# Fitting a helical minibinder to a mixed polar and apolar surface

A surface that mixes apolar side chains, charges and exposed backbone asks a binder to cover hydrophobic groups while leaving polar ones with water or a hydrogen-bonding partner. Such a site, formed by helices and loops of 2-C-methyl-D-erythritol 4-phosphate cytidylyltransferase from *Pseudomonas paraeruginosa*, was the target of a 76-residue minibinder. All structures and binding effects described here were computed, and none was measured.

Target sequence: MTTSDLPAFWTVIPAAGVGSRMRADRPKQYLDLAGRTVIERTLDCFLEHPMLRGLVVCLAEDDPYWPGLDCAASRHVQRAAGGVERADSVLSGLLRLLELGARADDWVLVHDAARPNLTRGDLDRLLEELAEDPVGGLLAVPARDTLKRSDRDGRVSETIDRSVVWLAYTPQMFRLGALHRALADALVAGVAITDEASAMEWAGYAPKLVEGRADNLKITTPEDLLRLQRSFPH

Starting binder: SEAEKEAEKLKEIAARILERAEENEEYGPKAKKRFFKRWKKIFRRLEPAKKKALIKALEEDDENFKELVEELKKLE

In silico complex, binder last:
Amino acid sequence: MTTSDLPAFWTVIPAAGVGSRMRADRPKQYLDLAGRTVIERTLDCFLEHPMLRGLVVCLAEDDPYWPGLDCAASRHVQRAAGGVERADSVLSGLLRLLELGARADDWVLVHDAARPNLTRGDLDRLLEELAEDPVGGLLAVPARDTLKRSDRDGRVSETIDRSVVWLAYTPQMFRLGALHRALADALVAGVAITDEASAMEWAGYAPKLVEGRADNLKITTPEDLLRLQRSFPH
Amino acid sequence: SEAEKEAEKLKEIAARILERAEENEEYGPKAKKRFFKRWKKIFRRLEPAKKKALIKALEEDDENFKELVEELKKLE
Repeated sequence: MTTSDLPAFWTVIPAAGVGSRMRADRPKQYLDLAGRTVIERTLDCFLEHPMLRGLVVCLAEDDPYWPGLDCAASRHVQRAAGGVERADSVLSGLLRLLELGARADDWVLVHDAARPNLTRGDLDRLLEELAEDPVGGLLAVPARDTLKRSDRDGRVSETIDRSVVWLAYTPQMFRLGALHRALADALVAGVAITDEASAMEWAGYAPKLVEGRADNLKITTPEDLLRLQRSFPH
Repeated sequence: SEAEKEAEKLKEIAARILERAEENEEYGPKAKKRFFKRWKKIFRRLEPAKKKALIKALEEDDENFKELVEELKKLE
């Protein structure tokens, strides 16, 4: 597969959260992962990609950590204000991309700041699989364990057919204009949005699932961070 | 009024979503079911004045919203 066959894209990284489950002195995206911060590792896959046109990181207004990172000076990297919720941050990032020259018909990838183990292979697979898709989609993994639905008393009410259940990962890849409209409309309507795909679903689209690696995990606990240390050079 | 302005914004959003669902004939029935479920949830949390304004705004476009209006009125 040649790089010239992949579509150009922009990236938004919502990174205004604090990561309270890590119980650390700083937001989890600024914790060390084998000698570099989690967020630096997360950005590497995108910044190394020849089809990247630009990347926006959505940060808390008073973020004291970002200015000290080398990637903050990259010509491809710009900052946007983070919002109250993830959806507000992503919308802010999309508006920032428009200011930078992105167009409504451009591809945008939204990726969690705390997923540092995205591989080039998974990124290229997503780009290739969705390049001609009319909607876009997301990296995901099929559910592997048996799934149970509970009742209000905490008893099993059914075993769910896991063959059609997937765990949603990132990046999530959509046309900028459609995603911008879906997020904006959801905010006006007061609809709770957990990820970009869910906004697109609410807006009447059916995003495509693209199978990726299960080790593209989101760091949420100290154990997650320790597990990923082994995946990176020392 | 404020309630009428908010109702018009919600109607515009509903129109966009419904139009998109109807453009996909193979997926349309499932998208329409999800549309009704979600708009019932929005409606339930609106204050009474806003509920009334939304129904009034949707009734002005009976061609597109007749079925939605019938479903929302069941929740009053």

On the binder's first helix, Lys9, Leu10, Ile13 and Ile17 covered a target patch that included Val188, Ala189, Trp202 and Ala203, while Arg16 and Arg20 reached target Asp185 and Tyr205, respectively. The second helix contributed Arg38, Ile42 and Arg45. A script chose the swaps, and each mutant was compared with the parent sequence, meaning the best design at that point.

## I17Q and R20N

The predicted affinity conferred by I17Q and R20N roughly equalled that of the parent sequence, which was retained. Binder Gln17 traded packing against target Trp202 for a hydrogen bond to its backbone. Binder Asn20 preserved the arginine's interactions with target Tyr205 and added a bond to the Ala203 backbone. Such polar gains may have been offset by lost packing, including that of binder Ile42 against target Val191.

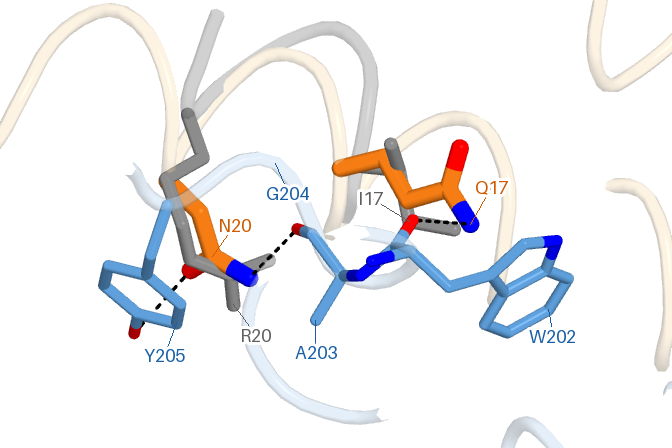
I17Q and R20N beside target Trp202, Ala203 and Tyr205, with old side chains gray, new ones orange and target residues blue. Here and below, any dashes link polar atoms that lie close in one sampled model; the discussion ignores those that don't recur across predictions.

## I17H and R45K

When I17H and R45K were introduced, modelled binding was essentially unchanged, and neither was kept. Binder His17 lay against target Trp202 and Ala203, as isoleucine had. Binder Lys45 gave up the arginine's hydrogen bonds to the target backbone at Ala189 and Gly190, suggesting that these were dispensable.

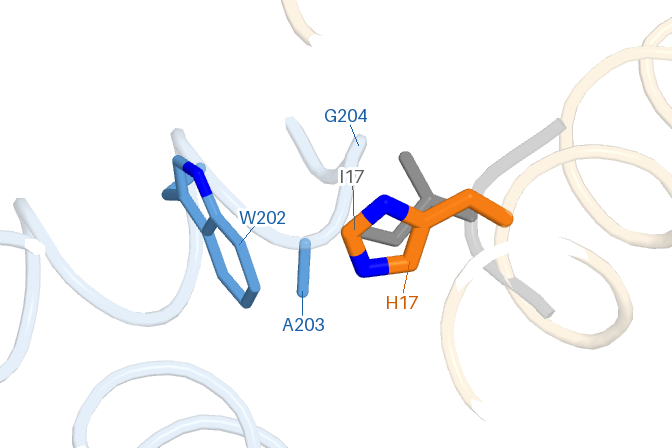
I17H beside target Trp202, Ala203 and Gly204.

## R16K

Per the model, binding after R16K moved sharply downward, and the swap was discarded. Binder Arg16 had formed a salt bridge with target Asp185 and rested against target Arg181 despite their like charges. The mutant could not be placed reliably on the target. Since lysine is also positive, the reach and flat, multiply hydrogen-bonding guanidinium of arginine probably mattered.

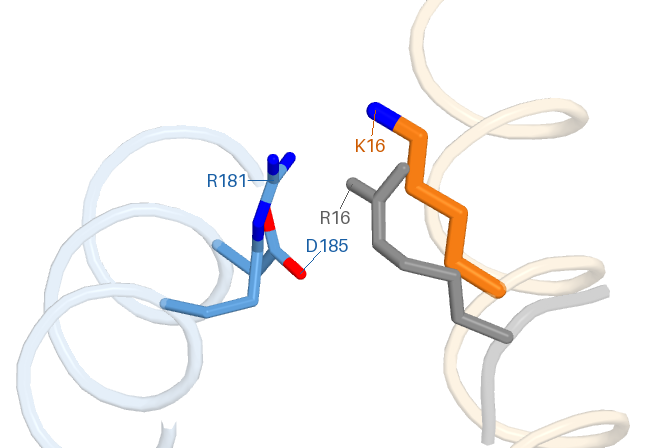
R16K beside target Arg181 and Asp185.

## K30R and A31L

The computed outcome of K30R and A31L was a gain in binding, and this mutant became the parent sequence. Neither position, on the binder's second helix, had held a steady target contact. Leu31 now sat against target Gly204, while Arg30 only grazed target Ala206. Binder Arg34 also gained packing with target Glu201 and a bond to the Tyr205 backbone. Glycine leaves backbone exposed for a larger side chain to cover, although this mutant did not separate the two swaps.

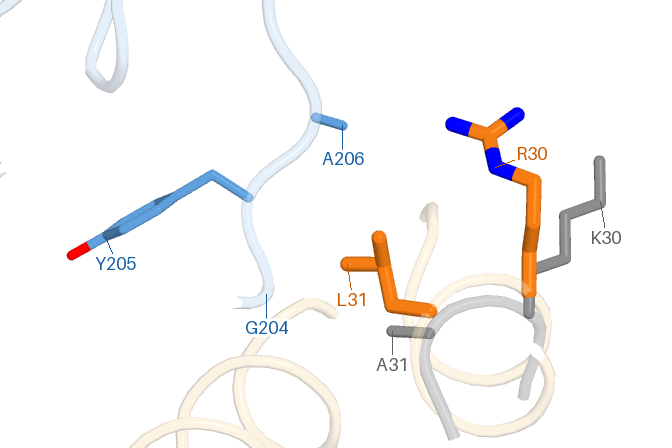
K30R and A31L beside target Gly204, Tyr205 and Ala206.

## L31Q

Given L31Q, predicted binding dropped, so leucine stayed. Binder Gln31 lost hold of target Gly204, the recently gained contacts of binder Arg34 disappeared, and binder Tyr27 left target Ala206. Glutamine is comparable to leucine in size, which pointed to apolar character as the useful property here.

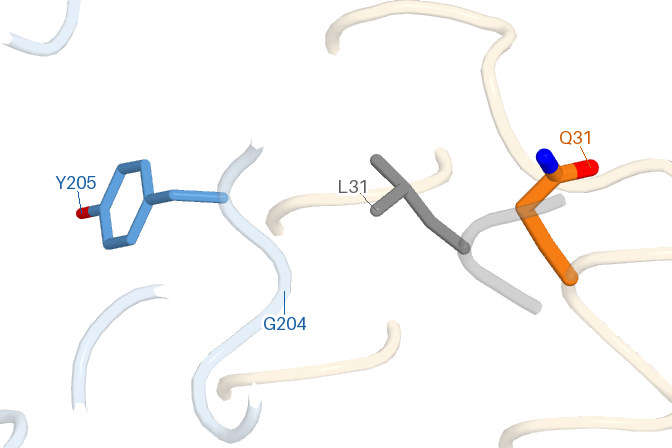
L31Q beside target Gly204 and Tyr205.

## I17Q and R34N

The expected affinity with I17Q and R34N about matched that of the parent sequence, which remained in place. Binder Gln17 again bonded to the backbone of target Trp202, whereas Asn34 lost the arginine's bonds to the target backbone at Glu201 and Tyr205. Binder Leu31 also slipped off target Gly204. New contacts from binder Arg38 and Ile42 to target Trp202 may have compensated.

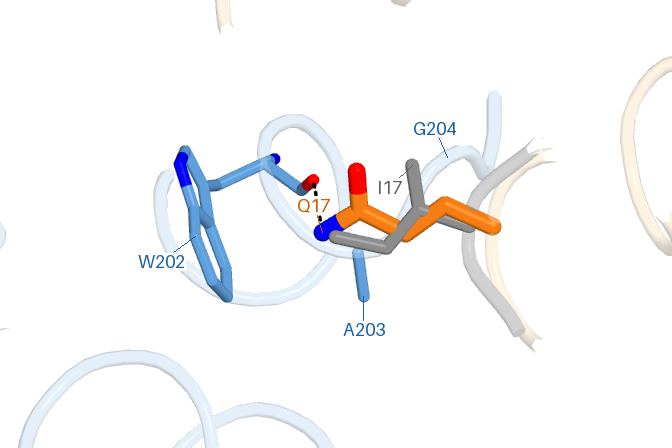
I17Q beside target Trp202, Ala203 and Gly204.

## R20I and I42L

When R20I and I42L were introduced, predicted binding was greatly weakened, and both were dropped. Binder Arg20 had hydrogen-bonded to target Tyr205 and the Ala203 backbone, and binder Ile42 had touched target Val191. No dependable arrangement emerged for the mutant. An isoleucine side chain cannot make those bonds, a plausible cause, though I42L may have contributed.

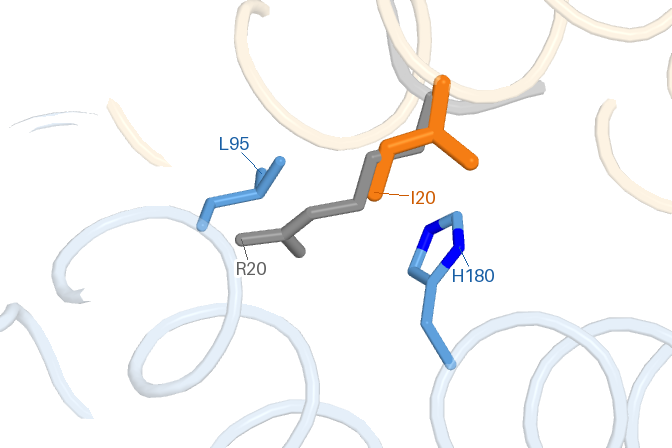
R20I near target Leu95 and His180, with the old binder laid onto the new pose.

## R20N and R34N

Per the model, binding after R20N and R34N moved upward, and both were carried forward. Binder Asn20 kept the hydrogen bonds to target Ala203 and Tyr205 and additionally packed against Gly204. Binder Asn34 relinquished the arginine's contacts, while Leu31 gained one with target Tyr205. Shorter side chains perhaps let this target loop fit more closely. Each swap had brought no gain alongside I17Q, so neither could be credited alone.

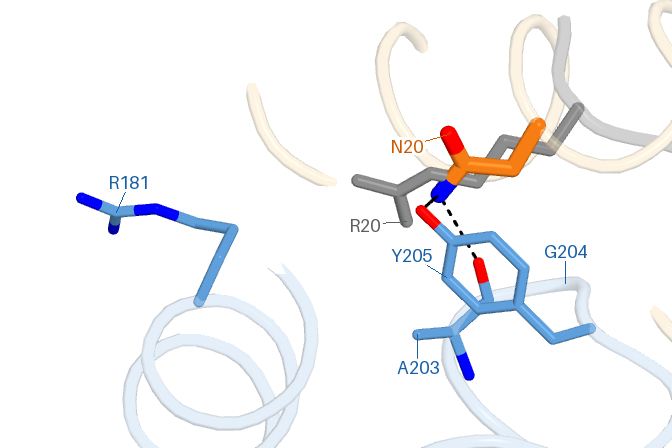
R20N beside target Ala203, Gly204 and Tyr205.

## K9I

The modelled outcome of K9I was a large loss of binding, and lysine was retained. Binder Lys9 had leaned on target Val188, whereas the mutant's placement was uncertain. Isoleucine would ordinarily suit a valine neighbour, so the contacts did not explain this result.

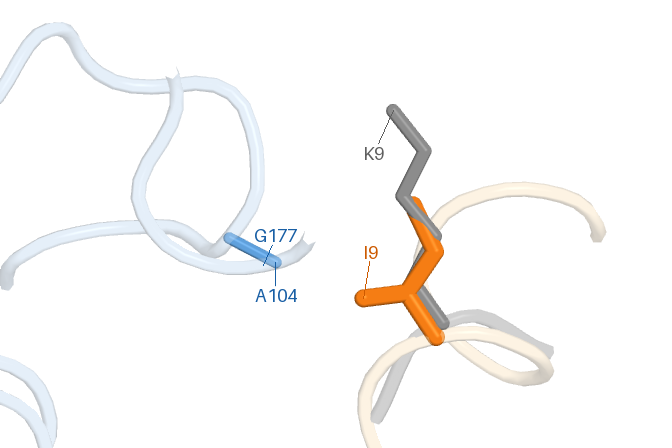
K9I near target Ala104 and Gly177, with the old binder laid onto the new pose.

## I13Y

Given I13Y, predicted binding fell steeply, and the swap was rejected. Binder Ile13 had nestled against target Asp185 and Val188, in the middle of the first helix's contact face. The mutant lacked a well-defined binding mode, possibly because that space could not accommodate an aromatic ring.

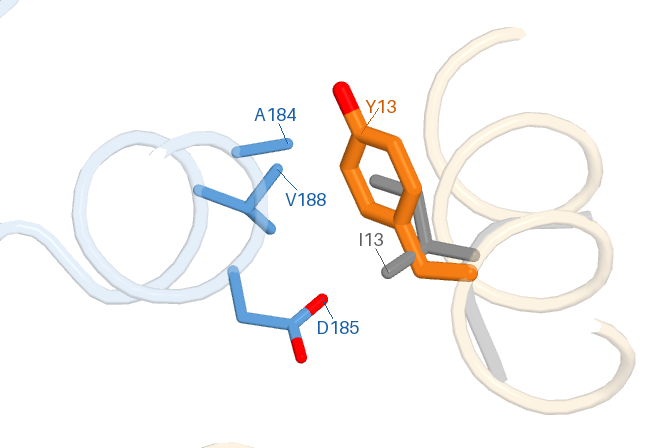
I13Y near target Ala184, Asp185 and Val188, with the old binder laid onto the new pose.

## I13H and A21Y

The computed affinity conferred by I13H and A21Y trailed far behind that of the parent sequence, which was kept. Histidine put a polar ring in place of binder Ile13, and tyrosine added bulk where binder Ala21 had just brushed target Gly204. No trustworthy complex resulted. Either swap could have been responsible, though the result agreed with position 13 disfavouring rings.

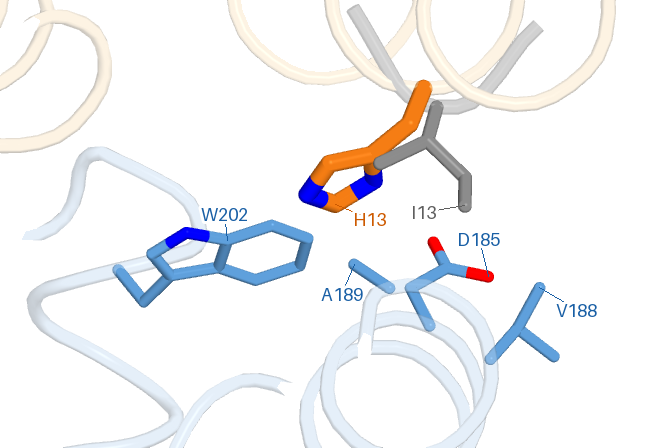
I13H beside target Asp185, Val188 and Trp202.

## L31A and R38K

When L31A and R38K were introduced, modelled binding weakened, and neither was adopted. Binder Ala31 lost the leucine's packing across target Gly204, Tyr205 and Ala206. Binder Lys38, like arginine, bonded to the backbone of target Glu201 and lay against Trp202. Position 31 was thus the likelier cause, consistent with L31Q.

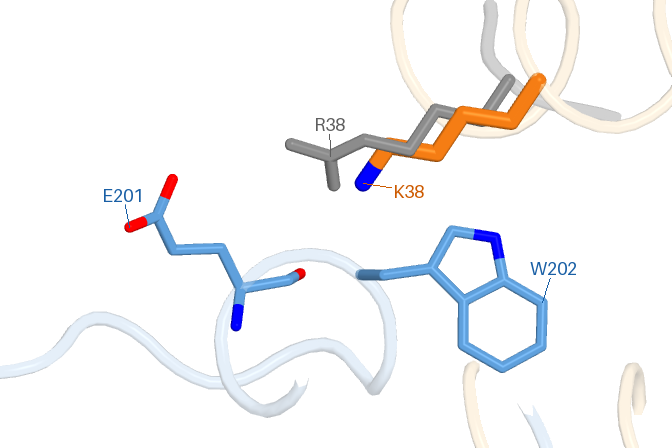
R38K beside target Glu201 and Trp202.

## N20L

Per the model, binding after N20L moved far downward, so asparagine stayed. Binder Asn20 had hydrogen-bonded to target Ala203 and Tyr205, and the mutant found no convincing position. Leucine has a similar shape but no side-chain donor or acceptor, suggesting, as R20I had, that this position needed polarity.

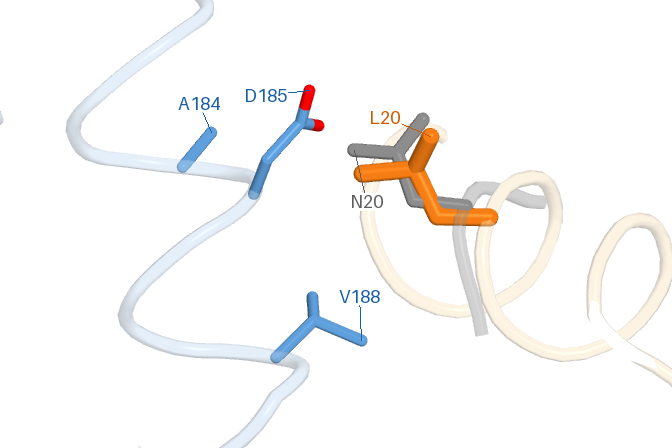
N20L near target Ala184, Asp185 and Val188, with the old binder laid onto the new pose.

## R16M

The predicted outcome of R16M was a severe loss of binding, and the swap was set aside. Methionine is long but neutral and could not reproduce the salt bridge from binder Arg16 to target Asp185. As with lysine, the bound geometry became unreliable, implying a need for arginine itself.

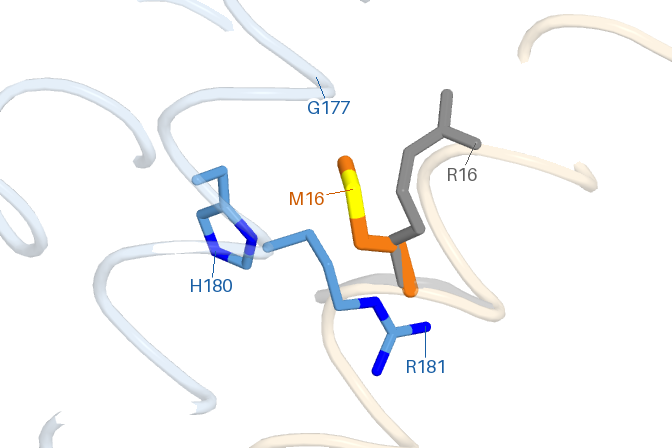
R16M near target Gly177, His180 and Arg181, with the old binder laid onto the new pose.

## P29E

Given P29E, predicted binding rose slightly, and the swap was kept. Neither proline nor glutamate at this position in the binder's second helix steadily touched the target, so contacts offered no explanation. Removing proline may have steadied the helix.

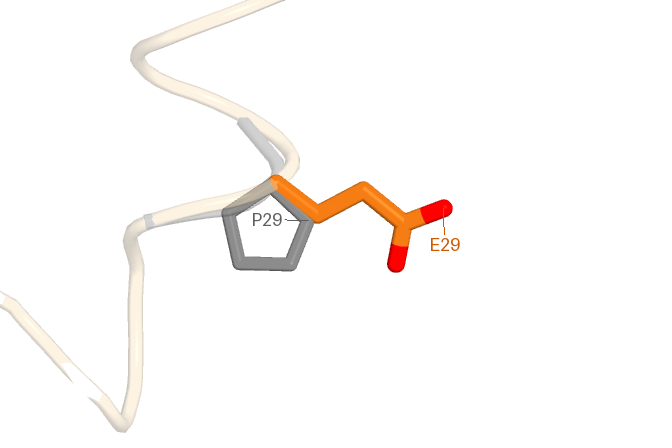
P29E, with no target residue close enough to be drawn.

## The resulting design

The best design combined R20N, P29E, K30R, A31L and R34N. Its interface was confidently modelled, and it was predicted to bind far better than the starting binder.

Final binder: SEAEKEAEKLKEIAARILENAEENEEYGERLKKNFFKRWKKIFRRLEPAKKKALIKALEEDDENFKELVEELKKLE

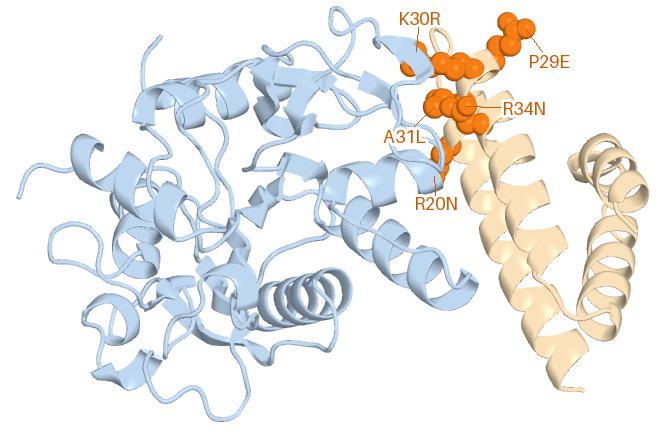
The final complex, with the target pale blue, the binder pale orange and side chains that differ from the start as orange spheres.

On the binder's first helix, the predictions favoured arginine at 16 opposite target Asp185, isoleucine at 13 against target Val188, and a hydrogen-bonding side chain at 20, asparagine in the best design, facing target Ala203 and Tyr205. They also preferred lysine to isoleucine at 9, for unclear reasons. Binder Leu10 covered target Ala189 but was never varied, while position 17 tolerated glutamine or histidine in paired swaps.

On the second helix, they favoured leucine at 31 over target Gly204 and Tyr205, with binder Arg38 retained against target Glu201 and Trp202, and slightly preferred glutamate to proline at 29. By these predictions, the binder changes to avoid were replacing Arg16, even with lysine, and placing isoleucine at 9, rings at 13, apolar residues at 20, or small or polar residues at 31.